# Side-chain swaps in a nanobody against a BadM/Rrf2 family regulator

A largely helical surface that mixes exposed hydrocarbon with charges of both signs poses a double problem: a binder must cover the nonpolar patches without stranding the charged groups beside them. The site studied here was such a surface, on a BadM/Rrf2 family transcriptional regulator from Nostocales. All structures and binding outcomes came from computation rather than experiment.

Target sequence, possibly one domain of the protein: MELSHKFEYALVAMLEIAKSYKSREPRQIKEIAEIQNIPVRYLDQLLGILRSGGLIKSIRGAKGGYILARKPENISVLDVYRCIERLDDVVSVFDTKIKSPNVAQEIWQEATDAAQSVLQKYTLFDLCEKLAVRKQMELMYYI

Starting nanobody, numbered sequentially rather than by an antibody scheme: DVQLQASGGGSVQAGGSLRLSCVASQNIVGKSVLGWYRQVPGSQRERVALIFETMELYAGSVEGRFTISRDNAKNSIYLQMNNLKPEDSAVYYCRAVYGKDYWGQGTQVTVSS

Computed backbone of the complex, before any changes:
């Protein structure tokens, strides 16, 4: 399991949207793209996937944008991963039908299950909290 | 070192309100991950509310009734507790994470039927 650019960009976009959940202010795509240095057209595609997966909602109008579909503490990192990577996961269904798993495949599946278990443990809220603590460590040199 | 001083606990009847305060000895409130936790004797300390940057989180049992806030000028963290229930009775602790964990000494909240 690797951290794809697709998943990485989707995750950091979701974190930016999560920061505005309390205020209910929609986050505009251009703002997210500028903060996270993501090409706007690519981010638009990712937000479309995340909306289709039920993780965000779009709000119409001049002050429109995106909001989370539910609380940041109720969206796991695994939810984002599955939403983004599930569109690319069609081939694995065919592999289980055609061939018996060998020992290497069994060990890889066990490692993959463990990684997904970790992604399930963390929510968007947890990641926002980690980022806030990390910022503190960086700033303490400048008291 | 940072010291946190909690206060504002007391006894109230169910349906009542209390406001807990926590004063930090240094100017860290605007820079910290801040929270309120509570503990009943014999149980683990449980998270009640967190606030940092623009984010807030509440335990499901208190959502809609409790509000965490901060005042950077007063180096203070607050927990406004409305519509109190007997199950809210506990010792309440403030917490600040600023490089490391800092905990207040606790303040008792007792809610009678």

In the starting model, the binder's CDR2 covered target Phe125 and Cys128 and formed salt bridges to target Lys22 and Lys135, while CDR1 and CDR3 met target Gln136. Each variant was made from, and compared with, the baseline, meaning the best design up to that point.

## Glu53→Leu and Leu57→Trp

Introduced together into CDR2, Glu53→Leu and Leu57→Trp were a setback for predicted binding. Glu53 had formed a salt bridge with target Lys135, whereas leucine found no steady partner. Trp57 kept the contact with target Phe125 and exchanged Glu73 for Cys128. Elsewhere, binder Arg47 gained a salt bridge to target Asp126, and binder Val97 lost its backbone hydrogen bond to Gln136. The missing Lys135 pairing was a plausible cost, although the swaps could not be separated.

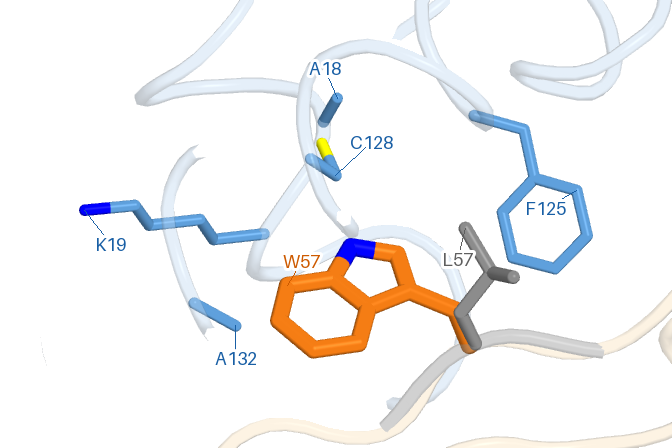
Leu57→Trp near target Phe125 and Cys128, with the old binder laid onto the new pose (old side chain gray, new one orange, target residues blue). The close-ups each come from a single predicted structure, whose polar contacts are dashed; some don't hold up in repeat predictions, and the text doesn't count them.

## Leu50→Arg and Tyr98→His

Leu50→Arg in CDR2 with Tyr98→His in CDR3 was strongly unfavorable for modelled binding. Leu50 had rested on target Phe125, and Tyr98 on target Gln136 and Met140. The variant could not be placed reliably, so its contacts were unknown. Both swaps reduced nonpolar character, and either could have been responsible.

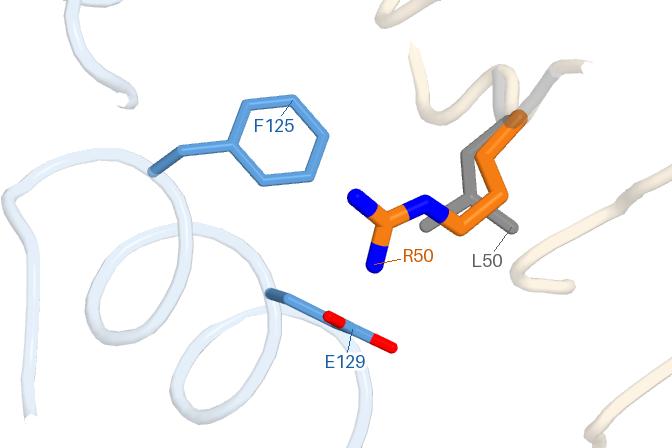
Leu50→Arg beside target Phe125 and Glu129, with the variant laid onto the earlier pose.

## Glu53→Asp

What Glu53→Asp produced was weaker predicted binding. Aspartate kept the negative charge, yet the salt bridge to target Lys135 disappeared and no lasting contact replaced it. One methylene shorter than glutamate, it probably could not reach the lysine.

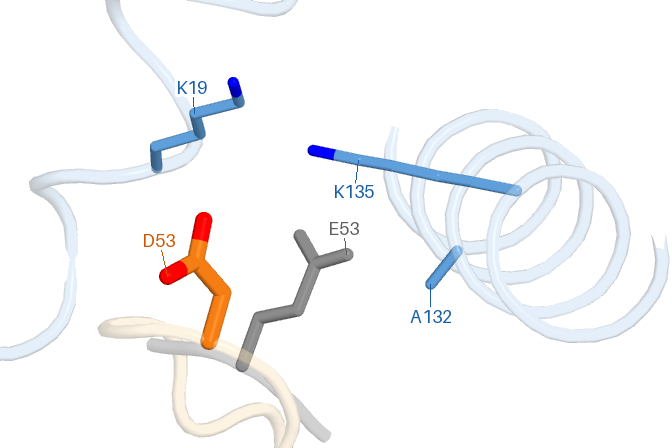
Glu53→Asp with target Lys19, Ala132 and Lys135.

## Ser32→Glu

Ser32→Glu, in CDR1, was evaluated for its effect on binding, and the computed call was unfavorable. The serine had only grazed target Gln136, and the glutamate variant had no dependable pose. So marginal a contact did not explain the result.

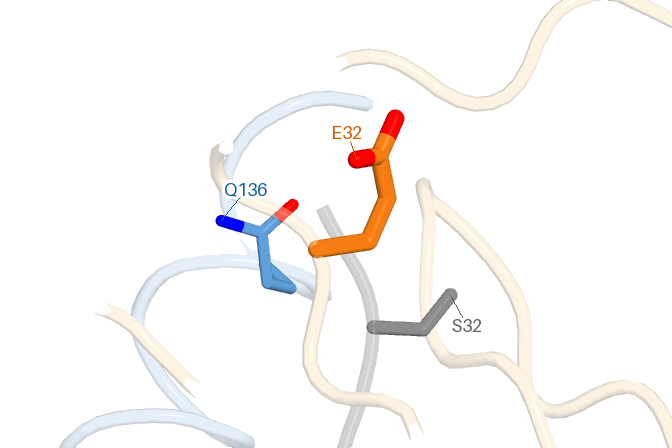
Ser32→Glu beside target Gln136.

## Val33→Thr

Once Val33→Thr was made, the binder was predicted to grip the target far more loosely than the baseline. Val33, in CDR1, had lain against target Glu129, and no convincing complex emerged with threonine. The two residues are similar in shape, so trading a methyl for a hydroxyl presumably removed useful nonpolar surface.

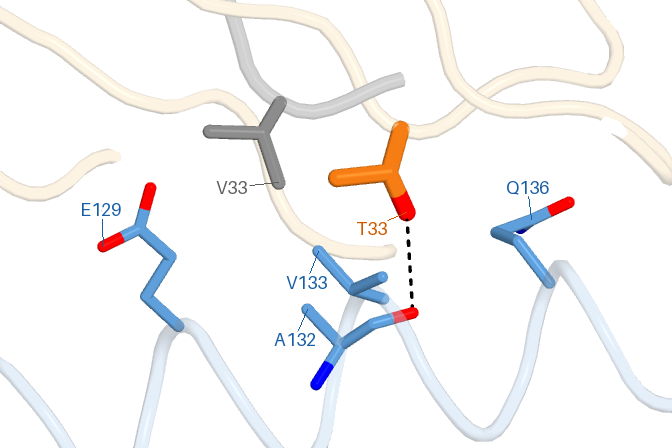
Val33→Thr with target Glu129, Ala132, Val133 and Gln136.

## Leu50→Asp and Tyr98→Ile

Against the baseline, the variant with Leu50→Asp and Tyr98→Ile lost heavily on predicted affinity. Its placement was too uncertain to show contacts. Aspartate would have put a charge against target Phe125 and near the like-charged Glu129, while isoleucine removed the ring that had covered Gln136 and Met140. Neither explanation was tested alone.

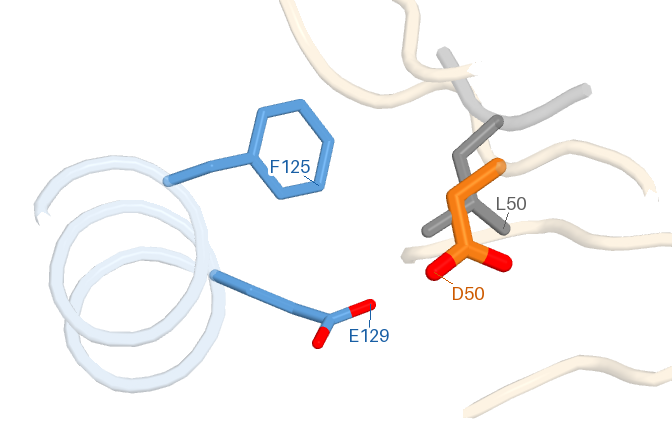
Leu50→Asp near target Phe125 and Glu129.

## Gly99→Arg

Introduced into CDR3, Gly99→Arg set predicted binding back. Like glycine, arginine hydrogen-bonded to target Gln136 through its backbone, and it added packing on Leu139, Met140 and Ile143. The pose shifted, however: binder Phe52 left target Phe125, Cys128 and Glu129, while binder Val33 and Tyr37 gained contacts. The additions apparently did not repay the rearrangement.

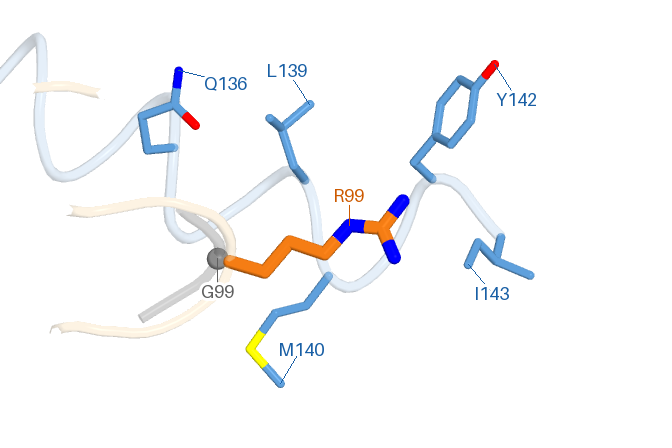
Gly99→Arg with target Gln136, Leu139, Met140 and Ile143, the old binder laid onto the new pose.

## Phe52→Ile and Glu53→Leu

The CDR2 pair Phe52→Ile and Glu53→Leu was highly unfavorable for computed binding. The Phe52 ring had spanned target Phe125, Cys128, Glu129 and Ala132, and Glu53 had paired with Lys135. No trustworthy pose remained, possibly because broad packing and a salt bridge were given up at once.

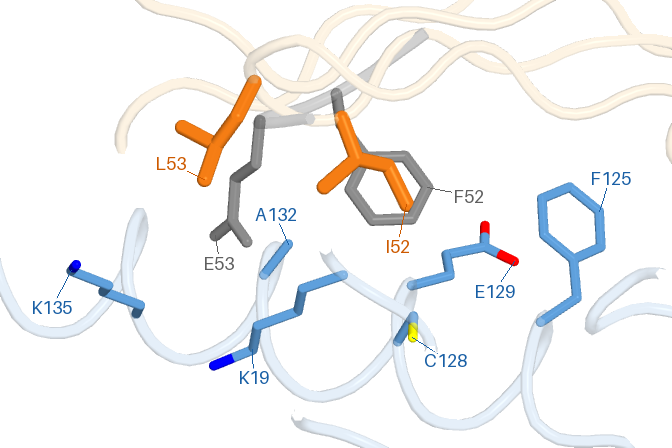
Phe52→Ile and Glu53→Leu with target Phe125, Cys128, Glu129, Ala132 and Lys135.

## Glu56→Thr and Tyr98→Val

Glu56→Thr with Tyr98→Val produced much weaker predicted binding. Glu56, in CDR2, had both packed against target Lys22 and paired with its charge. Short, neutral threonine could not supply that salt bridge, and valine offered target Met140 less surface than tyrosine. With no reliable model, the loss could not be apportioned.

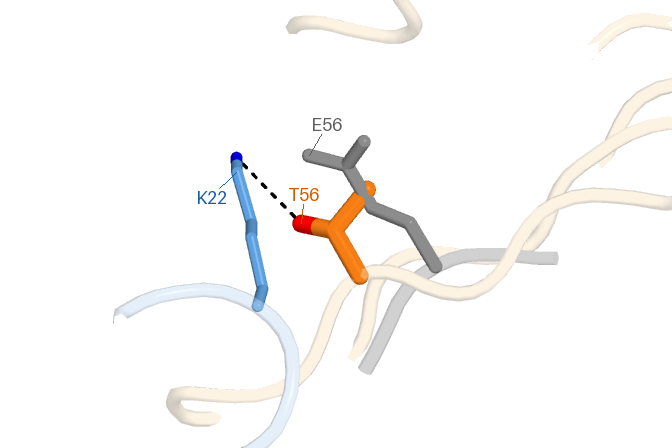
Glu56→Thr beside target Lys22.

## Tyr98→Arg and Gly99→Val

When Tyr98→Arg and Gly99→Val were evaluated together, the computed call on binding was unfavorable. Arg98 hydrogen-bonded to target Gln136 and touched Leu139, replacing the tyrosine's packing, while Val99 reached Met140 and Ile143. Binder Arg47 gained a salt bridge to target Asp126, but the backbone hydrogen bonds from binder positions 97 and 99 to Gln136 were lost. That anchoring may have mattered more than the new contacts.

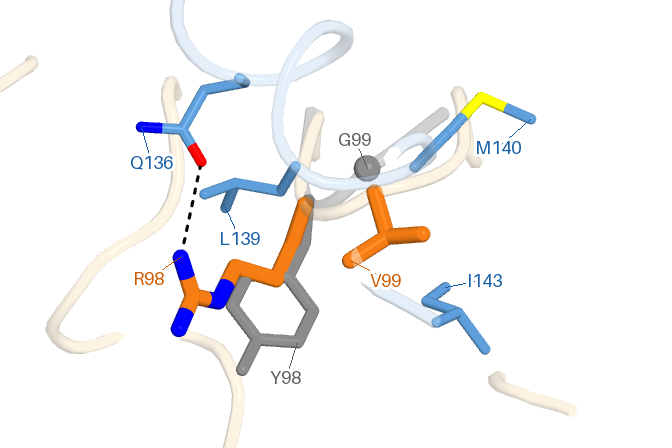
Tyr98→Arg and Gly99→Val with target Gln136, Leu139, Met140 and Ile143, the old binder laid onto the new pose.

## Thr54→His

With Thr54→His in CDR2, the binder was expected to hold the target more loosely than the baseline. Threonine had hydrogen-bonded to the backbone of target Lys19, a residue that histidine scarcely reached. Binder Phe52 also left target Phe125, Cys128 and Glu129, although binder Val33, Tyr37 and Arg47 gained contacts. Histidine seemed to remove a polar interaction without supplying one of its own.

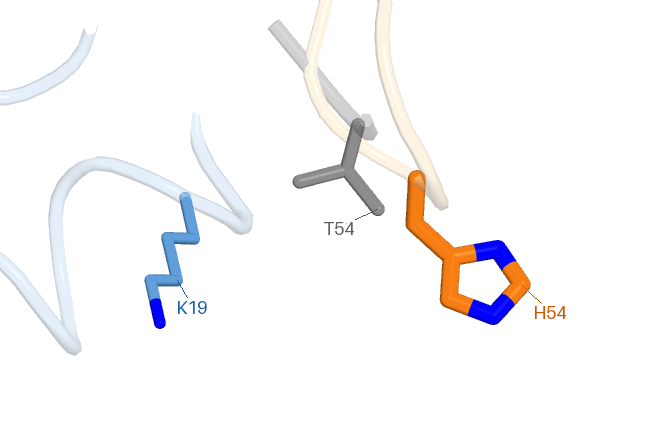
Thr54→His beside target Lys19.

## Glu56→Pro

The Glu56→Pro variant lost to the baseline by a wide margin on predicted affinity. It gave no credible pose. Proline lacks the carboxylate that had paired with target Lys22 and also restricts the backbone, so lost charge, a distorted loop or both could have been the cause.

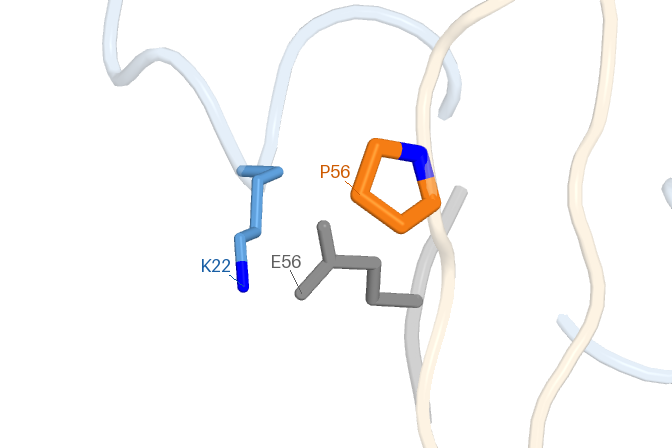
Glu56→Pro beside target Lys22.

## Ser32→Gly and Val33→Tyr

Introduced into CDR1, Ser32→Gly and Val33→Tyr improved predicted binding. Glycine, like serine, hardly met target Gln136, but Tyr33 extended the valine's contact with Glu129 to Ala132 and Val133. The pose shifted, with binder Tyr37 hydrogen-bonding to target Glu129 and binder Arg47 pairing with Asp126. Binder Phe52 again left target Phe125, Cys128 and Glu129, so that departure was not necessarily harmful.

Wider coverage of the helix by the ring was a likely benefit, though glycine's flexibility may have contributed. Both swaps entered the baseline.

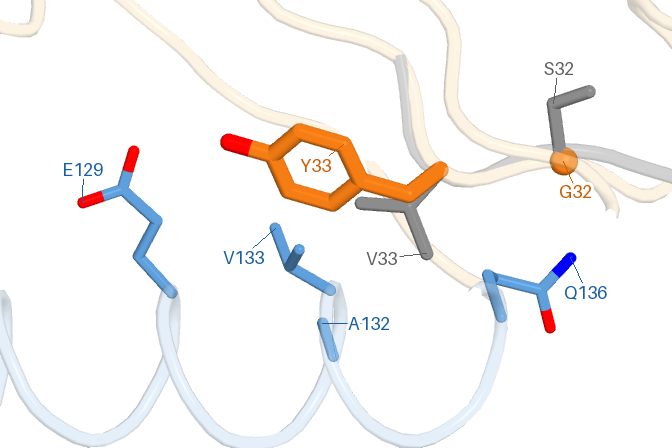
Ser32→Gly and Val33→Tyr with target Glu129, Ala132, Val133 and Gln136, the old binder laid onto the new pose.

## Tyr98→Met and Gly99→Val

Tyr98→Met with Gly99→Val was very unfavorable for modelled binding. In the new baseline, Tyr98 lay on target Leu139 and Gly99 made a backbone-to-backbone hydrogen bond with Gln136. The variant could not be positioned with confidence. Branched valine may have denied the loop a conformation open to glycine, but loss of the ring remained an alternative explanation.

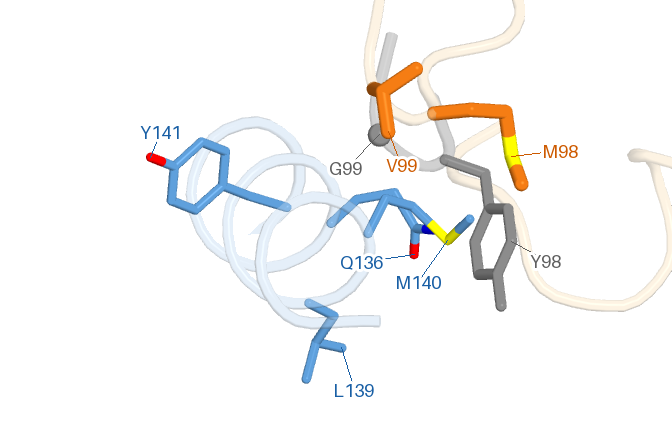
Tyr98→Met and Gly99→Val with target Gln136, Leu139 and Met140.

## Leu50→Phe and Thr54→Glu

What Leu50→Phe and Thr54→Glu produced was tighter predicted binding. Leu50 had been touching target Phe125 and Glu129, and phenylalanine added Cys128, covering the patch that binder Phe52 had vacated. Thr54 by now only brushed target Lys19, whereas glutamate packed against it and formed a salt bridge with Arg27.

Binder Ala59 also gained contact with target Phe125. On the other side of the balance, binder Lys31 lost its hydrogen bond to target Gln136, and binder Arg47 approached the like-charged Lys130. Either swap could have driven the gain, and both were carried forward.

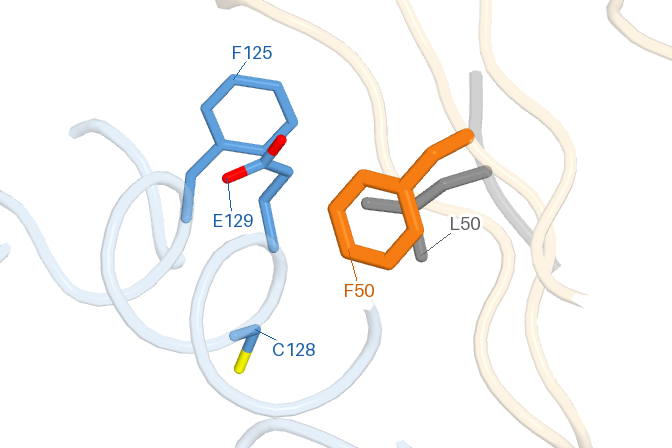
Leu50→Phe with target Phe125, Cys128 and Glu129.

## Leu57→Met

Leu57→Met was assessed for its effect on binding, and the prediction was favorable. Methionine retained the leucine's contacts with target Phe125 and Cys128 and added Ala18 and Pro72. Its unbranched, flexible chain probably reached further into this nonpolar recess. The swap was kept.

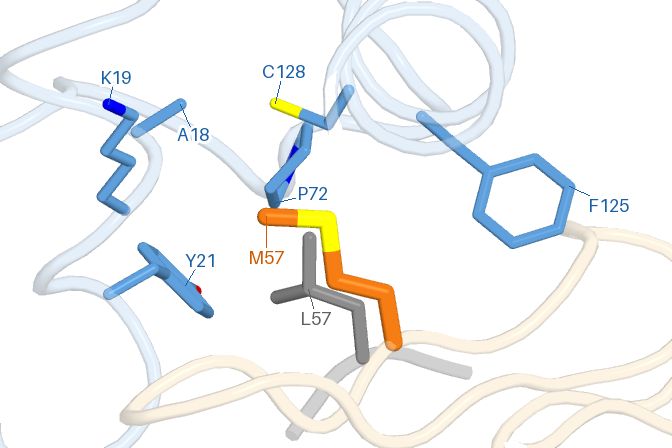
Leu57→Met with target Ala18, Pro72, Phe125 and Cys128.

## The resulting design

The best design combined Ser32→Gly, Val33→Tyr, Leu50→Phe, Thr54→Glu and Leu57→Met. Its interface was modelled with confidence, and its predicted binding was far better than that of the starting nanobody.

Final sequence: DVQLQASGGGSVQAGGSLRLSCVASQNIVGKGYLGWYRQVPGSQRERVAFIFEEMEMYAGSVEGRFTISRDNAKNSIYLQMNNLKPEDSAVYYCRAVYGKDYWGQGTQVTVSS

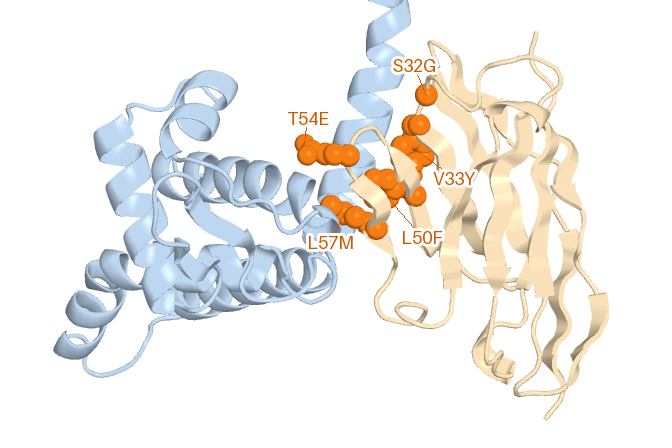
The final complex, with the target pale blue, the binder pale orange and the side chains that differ from the start as orange spheres.

## What the target wants from a binder

At the centre of the site, the predictions favored broad nonpolar coverage: an aromatic ring at binder position 50 over target Phe125 and Cys128, a flexible methionine at 57 reaching Ala18 and Pro72, and tyrosine at 33 along Glu129, Ala132 and Val133. Binder Phe52 finished against target Ala132, Lys135 and Gln136. Support for the rings at 33 and 50 came from paired swaps, as did that for Glu54.

Around this core, the models favored long acidic side chains at binder positions 53, 54 and 56, facing target Lys135, Arg27 and Lys22. The unaltered binder residues Arg47, Arg95 and Tyr37 met the target's acidic Asp126 and Glu129. In CDR3, the preferred arrangement kept Tyr98 and Gly99, with backbone hydrogen bonds to target Gln136.

The predictions argued against shortening or neutralizing binder Glu53, and against glutamate at 32, threonine at 33, histidine at 54, proline at 56 and a larger residue at 99. Charge at 50 and replacement of Phe52 or Tyr98 also fared poorly, though only in combination with other swaps. Added contacts alone did not ensure better predicted binding, since several variants gained them while giving up a hydrogen bond or salt bridge and fell behind.